# Side-chain swaps in a minibinder against a HEPN AbiU2-like protein

The starting design is a 66-residue minibinder that lays two helices against a HEPN AbiU2-like domain-containing protein from Alphaproteobacteria. All structures and outcomes here are computed, not measured, and real binding may differ.

Target sequence: MPVLIEAIVCNVFGDFKVGDNTVYNADVLCELINKNEDGVFNKIIVMQIASIMEVAFAQIFYRARNFNVEGVPNISEDDRSSIADKQIDKLAVIIDNLRKYHILDEMGGDIYNELHKLRKYRNKIHIQSEIDIDGLPRDELDLFNDELRDWAISLNWNIMNYLAQNYSRPQHIRGYVSPINLPRLE

Starting binder: MSRYEELEKQVEEIEQKMDELRAIFRAIDKKADLKESLKLEAEFERQHDKLHERLEKVLAEMKAEQ

On binder helix 1, E15 and M18 rest against target K100 and D96, while D19, R22 and R26 meet a target loop bearing K86, Q87, D89 and K90. On helix 2, F44 touches target V93, H48 hydrogen-bonds to target D96, and E45 and D49 form salt bridges with target R119. Farther along, binder H52 and L59 lie against target H116 and R99.

## 1. H52Y

With H52Y, the modelled interface improves greatly over the start. Tyrosine keeps histidine's contact with target H116 and adds a hydrogen bond to target N113, which binder E56 now bonds to as well. The longer, hydroxyl-tipped side chain probably reaches a partner that histidine cannot. This variant becomes the running best.

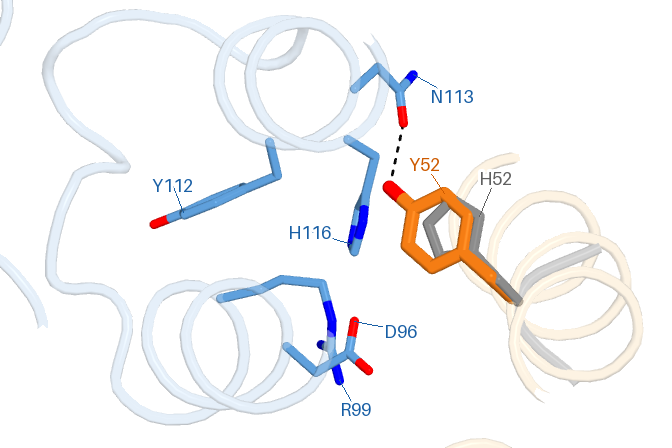
H52Y near target N113 and H116, with the old side chain gray, the new one orange and target residues blue. These views use one predicted model apiece and draw its polar contacts as dashes; the text counts only contacts that most of the models share.

## 2. R26K

R26K outperforms the running best in silico and is carried forward. Like arginine, lysine hydrogen-bonds to target Q87 and pairs with target D89. Binder R22 gains a contact with Q87, but the contacts at position 26 do not themselves explain the improvement.

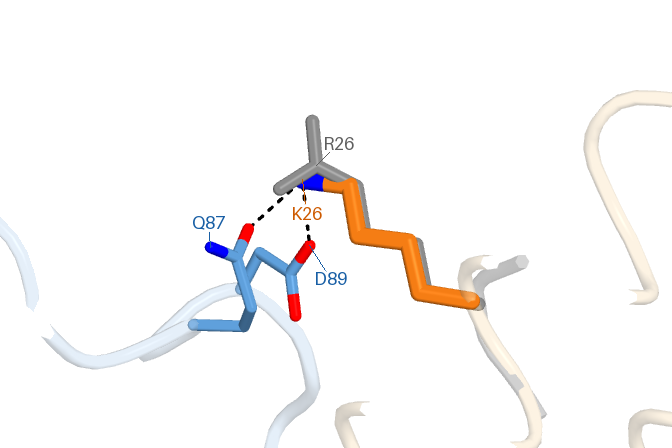
R26K beside target Q87 and D89.

## 3. E15V/R22E/E45D

The modelled interface deteriorates sharply under E15V/R22E/E45D, and the swaps are dropped. V15 gives up salt bridges to target R99 and K100. E22 hydrogen-bonds to the target loop's backbone but brings negative charge close to its D89. The shorter D45 pairs with target R119 and K120 while losing the bond to N123, and binder D49 loses its salt bridge. No single swap can be blamed.

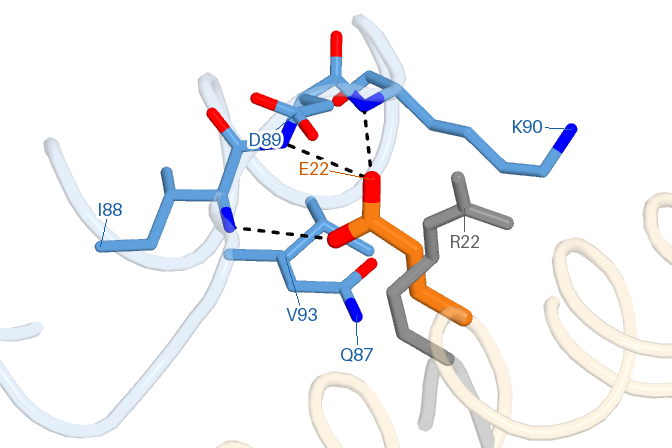
R22E among target Q87, I88, D89, K90 and V93.

## 4. Y52E

Y52E underperforms the running best by a wide margin in silico. Glutamate still touches target H116 and forms salt bridges with R119 and K120, but the bond to target N113 disappears, and binder F44 leaves target K90 and V93. The added charge pairs apparently cannot replace tyrosine's ring and hydroxyl.

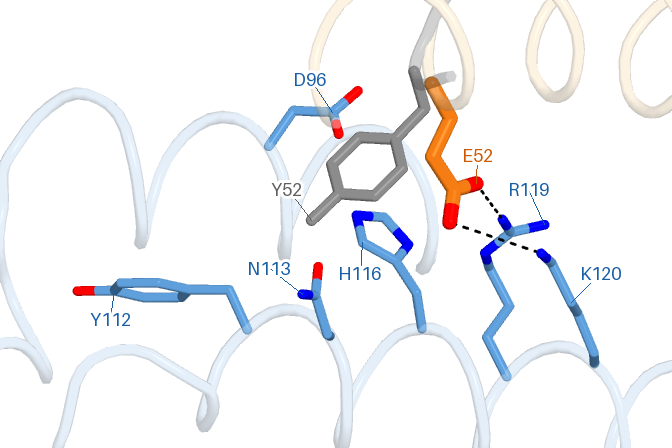
Y52E with target N113, H116, R119 and K120.

## 5. E45Y

After the E45Y swap, the modelled interface deteriorates greatly. Tyrosine lies against target A92, R119 and N123, without glutamate's salt bridge to R119 or hydrogen bond to N123. This suggests that charge and polar bonding matter more here than bulk.

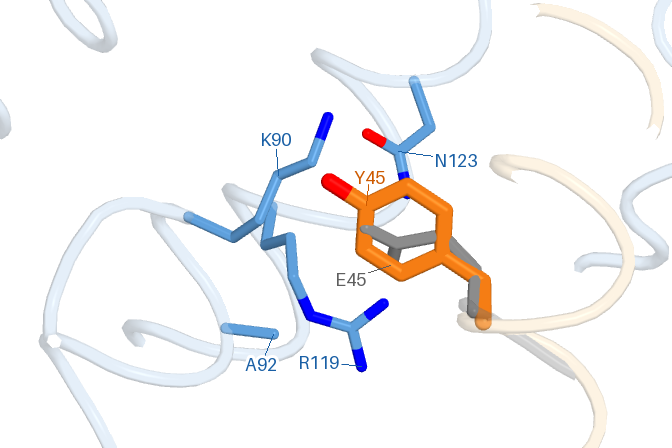
E45Y near target A92, R119 and N123.

## 6. R22Y/L38P/H48K

In silico, R22Y/L38P/H48K severely underperforms the running best. The binder cannot be placed reliably, so its new contacts are unknown. Proline may disrupt helix 2, and lysine may not reproduce the fit of H48 against target A92 and D96, but the swaps' effects cannot be separated.

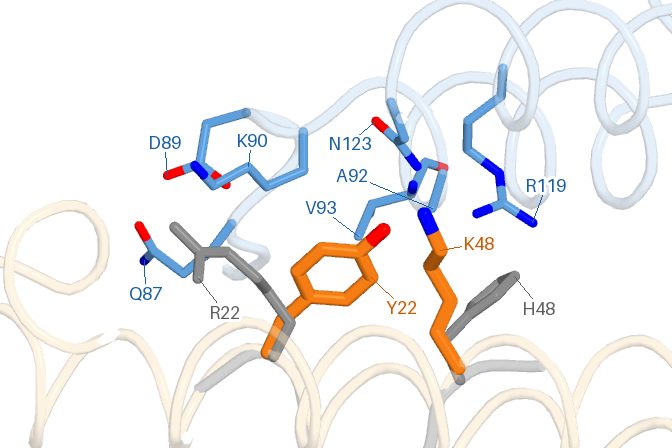
R22Y and H48K laid onto the earlier pose, near target D89, K90, A92 and V93.

## 7. D19F/E45W/L59Y

D19F/E45W/L59Y brings a large deterioration in the modelled interface. The binder sits differently, with W45 against target F67, I173 and Y176 instead of R119 and N123. Binder positions 19 and 59, previously on target K86 and R99, have no consistent partner. Losing the acid at 45 may contribute, though this trial does not isolate it.

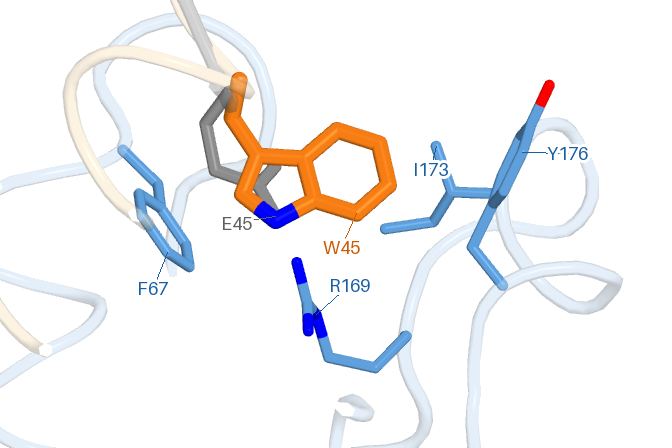
E45W near target F67, I173 and Y176, with the old binder laid onto the new pose.

## 8. V11D/D19W/F44G

The V11D/D19W/F44G variant underperforms heavily in silico, and no dependable placement emerges. Glycine removes the ring that met target K90 and V93 and may loosen helix 2. Tryptophan replaces a small acid beside target K86, while binder V11 only grazed target R99. Any of these changes could contribute.

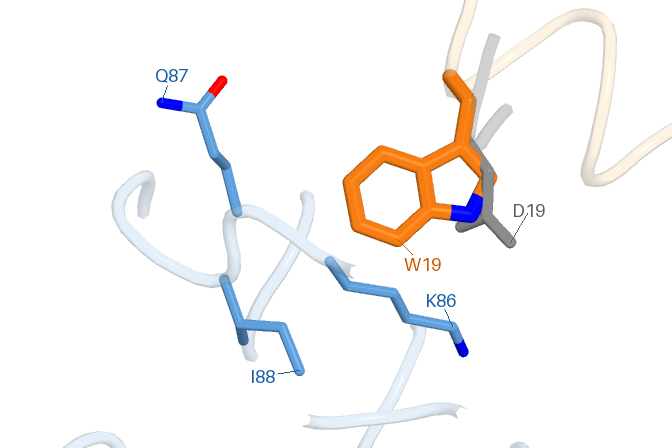
D19W beside target K86, Q87 and I88.

## 9. M18H

With M18H alone, the modelled interface deteriorates steeply. Methionine rests on target D96 in the running best, whereas the variant's position on the target is uncertain. A flexible, nonpolar chain may fit this space better than a rigid, polar ring.

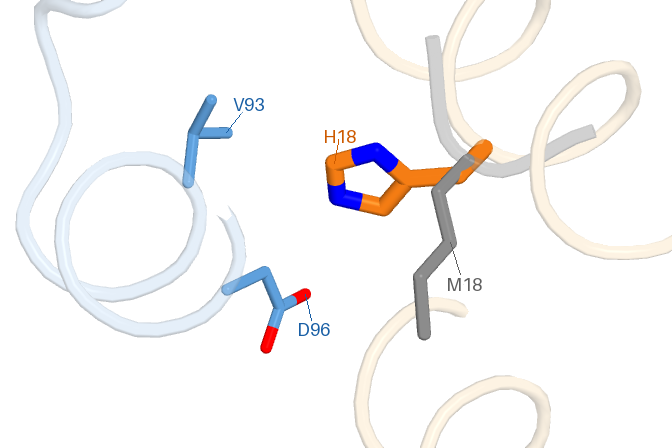
M18H near target V93 and D96.

## 10. H48R

H48R greatly underperforms the running best in silico. Histidine nestles against target A92 and hydrogen-bonds to D96, but arginine ends up on target H172, I173 and Y176 in a different pose. Although its charge could complement target D96, arginine is probably too long for the original site.

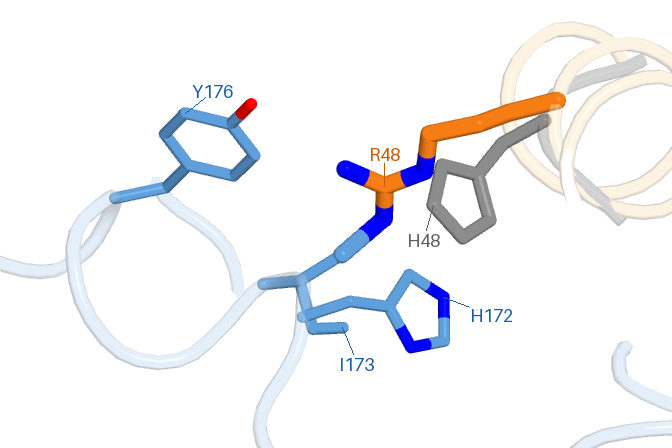
H48R near target H172, I173 and Y176, with the old binder laid onto the new pose.

## 11. Y52T

The modelled interface deteriorates markedly with Y52T, leaving no trustworthy pose. Threonine retains a hydroxyl, but is likely too short to reach target N113 or cover H116 as tyrosine does. The running best remains R26K/H52Y.

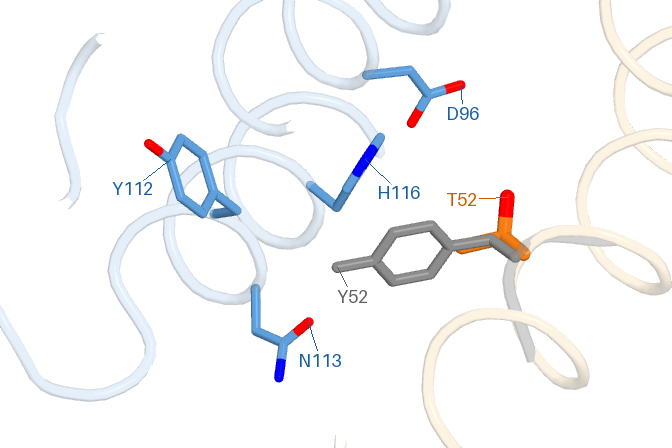
Y52T laid onto the earlier pose, beside target Y112, N113 and H116.

## 12. R22Y/A23K/L38I

Together, R22Y/A23K/L38I outperform the running best in silico, and all are kept. Y22 preserves contacts with target Q87, K90 and V93, trading the salt bridge to D89 for a hydrogen bond. It also removes a positive charge beside target K90, which now pairs with binder E45. In exchange, binder E15 loses its salt bridge to target K100, and binder K26 leaves target Q87. Neither K23 nor I38 touches the target consistently, so Y22 is a plausible contributor, but its effect is not isolated.

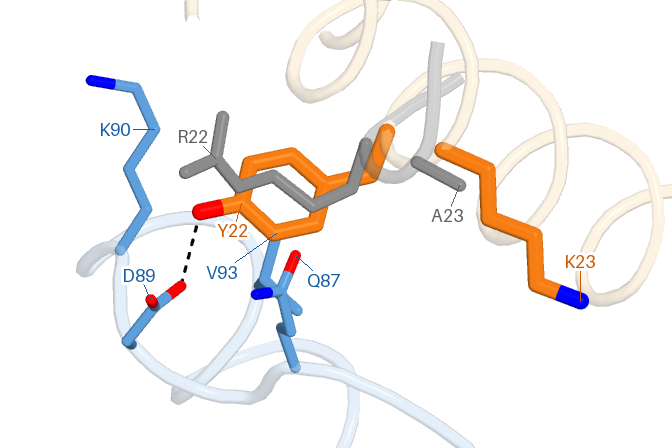
R22Y and A23K with target Q87, D89, K90 and V93.

## 13. E45Q

Against the new running best, E45Q underperforms drastically in silico. The binder adopts another pose, with Q45 touching target F67 and hydrogen-bonding to R169. Glutamine is nearly glutamate's size but neutral, which points to the lost salt bridges with target K90 and R119.

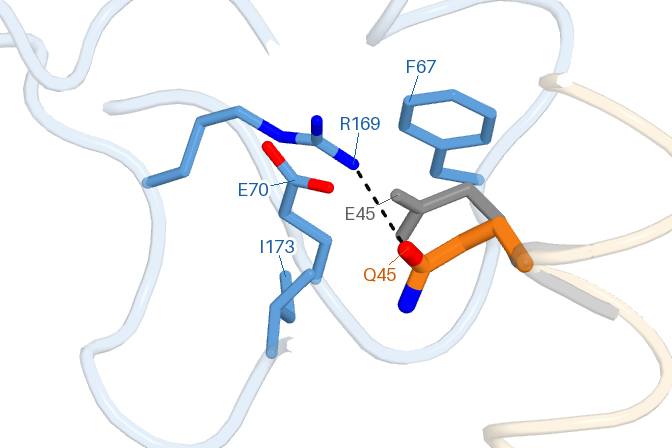
E45Q near target F67 and R169, with the old binder laid onto the new pose.

## 14. E12D

E12D leaves the modelled interface essentially unchanged and is not kept. Neither acid at this helix 1 position makes lasting contact with the target, which probably explains why length matters little.

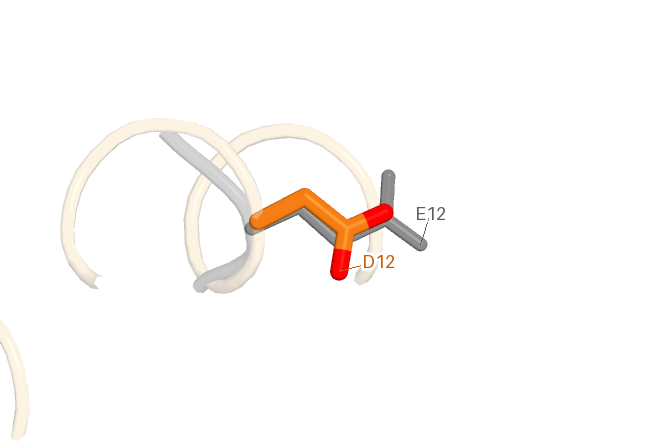
E12D, with no target residue close enough to draw.

## 15. H48W/Y52L/L55T

Under H48W/Y52L/L55T, the modelled interface deteriorates greatly and the pose shifts. W48 still touches target D96 and L52 still touches target H116, but the hydrogen bonds to target D96 and N113 vanish. T55 loses leucine's contact with target R99, and binder M18 leaves D96. Packing alone seems a poor substitute for those bonds, although each swap's share is unknown.

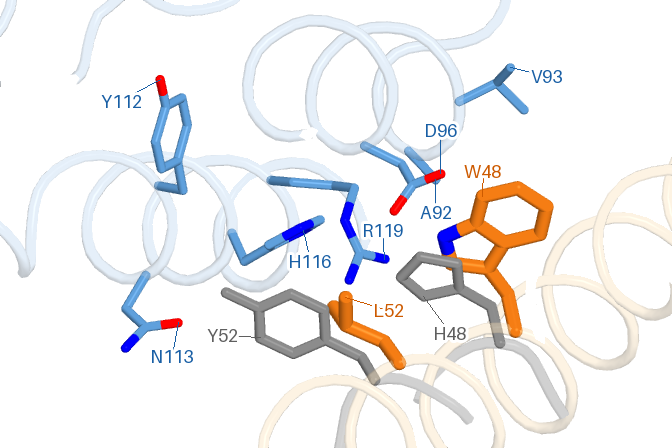
H48W and Y52L among target A92, D96, N113 and H116.

## 16. Y22I

Y22I underperforms the running best by a large margin in silico. Isoleucine holds on to target K90 and V93 but loses the Q87 contact and the D89 hydrogen bond, and binder E45 no longer pairs with target K90. Being uncharged seems insufficient here, and tyrosine's reach and hydroxyl probably matter.

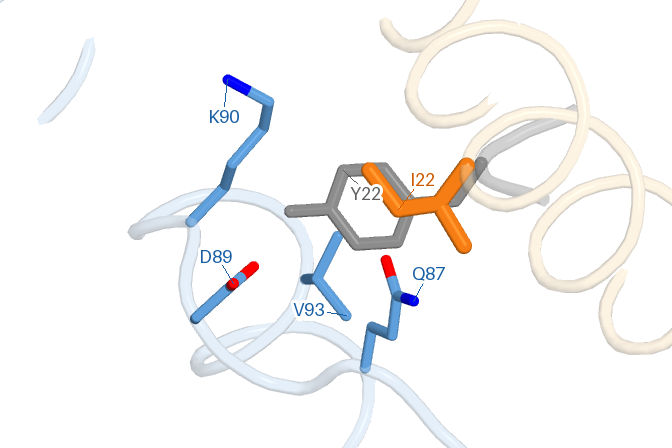
Y22I beside target Q87, D89, K90 and V93.

## The best design and what the predictions favor

The best design carries R22Y/A23K/R26K/L38I/H52Y. It far outperforms the start in silico, and its interface is predicted with confidence.

Final binder: MSRYEELEKQVEEIEQKMDELYKIFKAIDKKADLKESIKLEAEFERQHDKLYERLEKVLAEMKAEQ

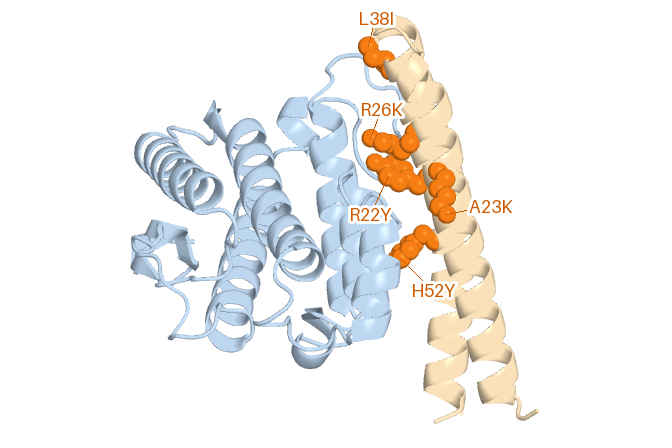
The final complex, with the target pale blue, the binder pale orange and side chains that differ from the start as orange spheres.

On binder helix 2, the predictions favor glutamate at 45 for target K90, R119 and N123, a compact histidine at 48 for target A92 and D96, and tyrosine at 52 to span target N113 and H116. On helix 1, they favor flexible methionine at 18 against target D96, tyrosine at 22 across the target loop, and lysine at 26 beside target D89.

They disfavor neutral replacements at binder position 45, arginine at 48, histidine at 18, and shorter, nonaromatic substitutes for either tyrosine. Proline or glycine within helix 2 also looks risky, though each appears only alongside other swaps. Overall, the modelled interface does best with side chains that both pack against the target and reach a specific polar partner.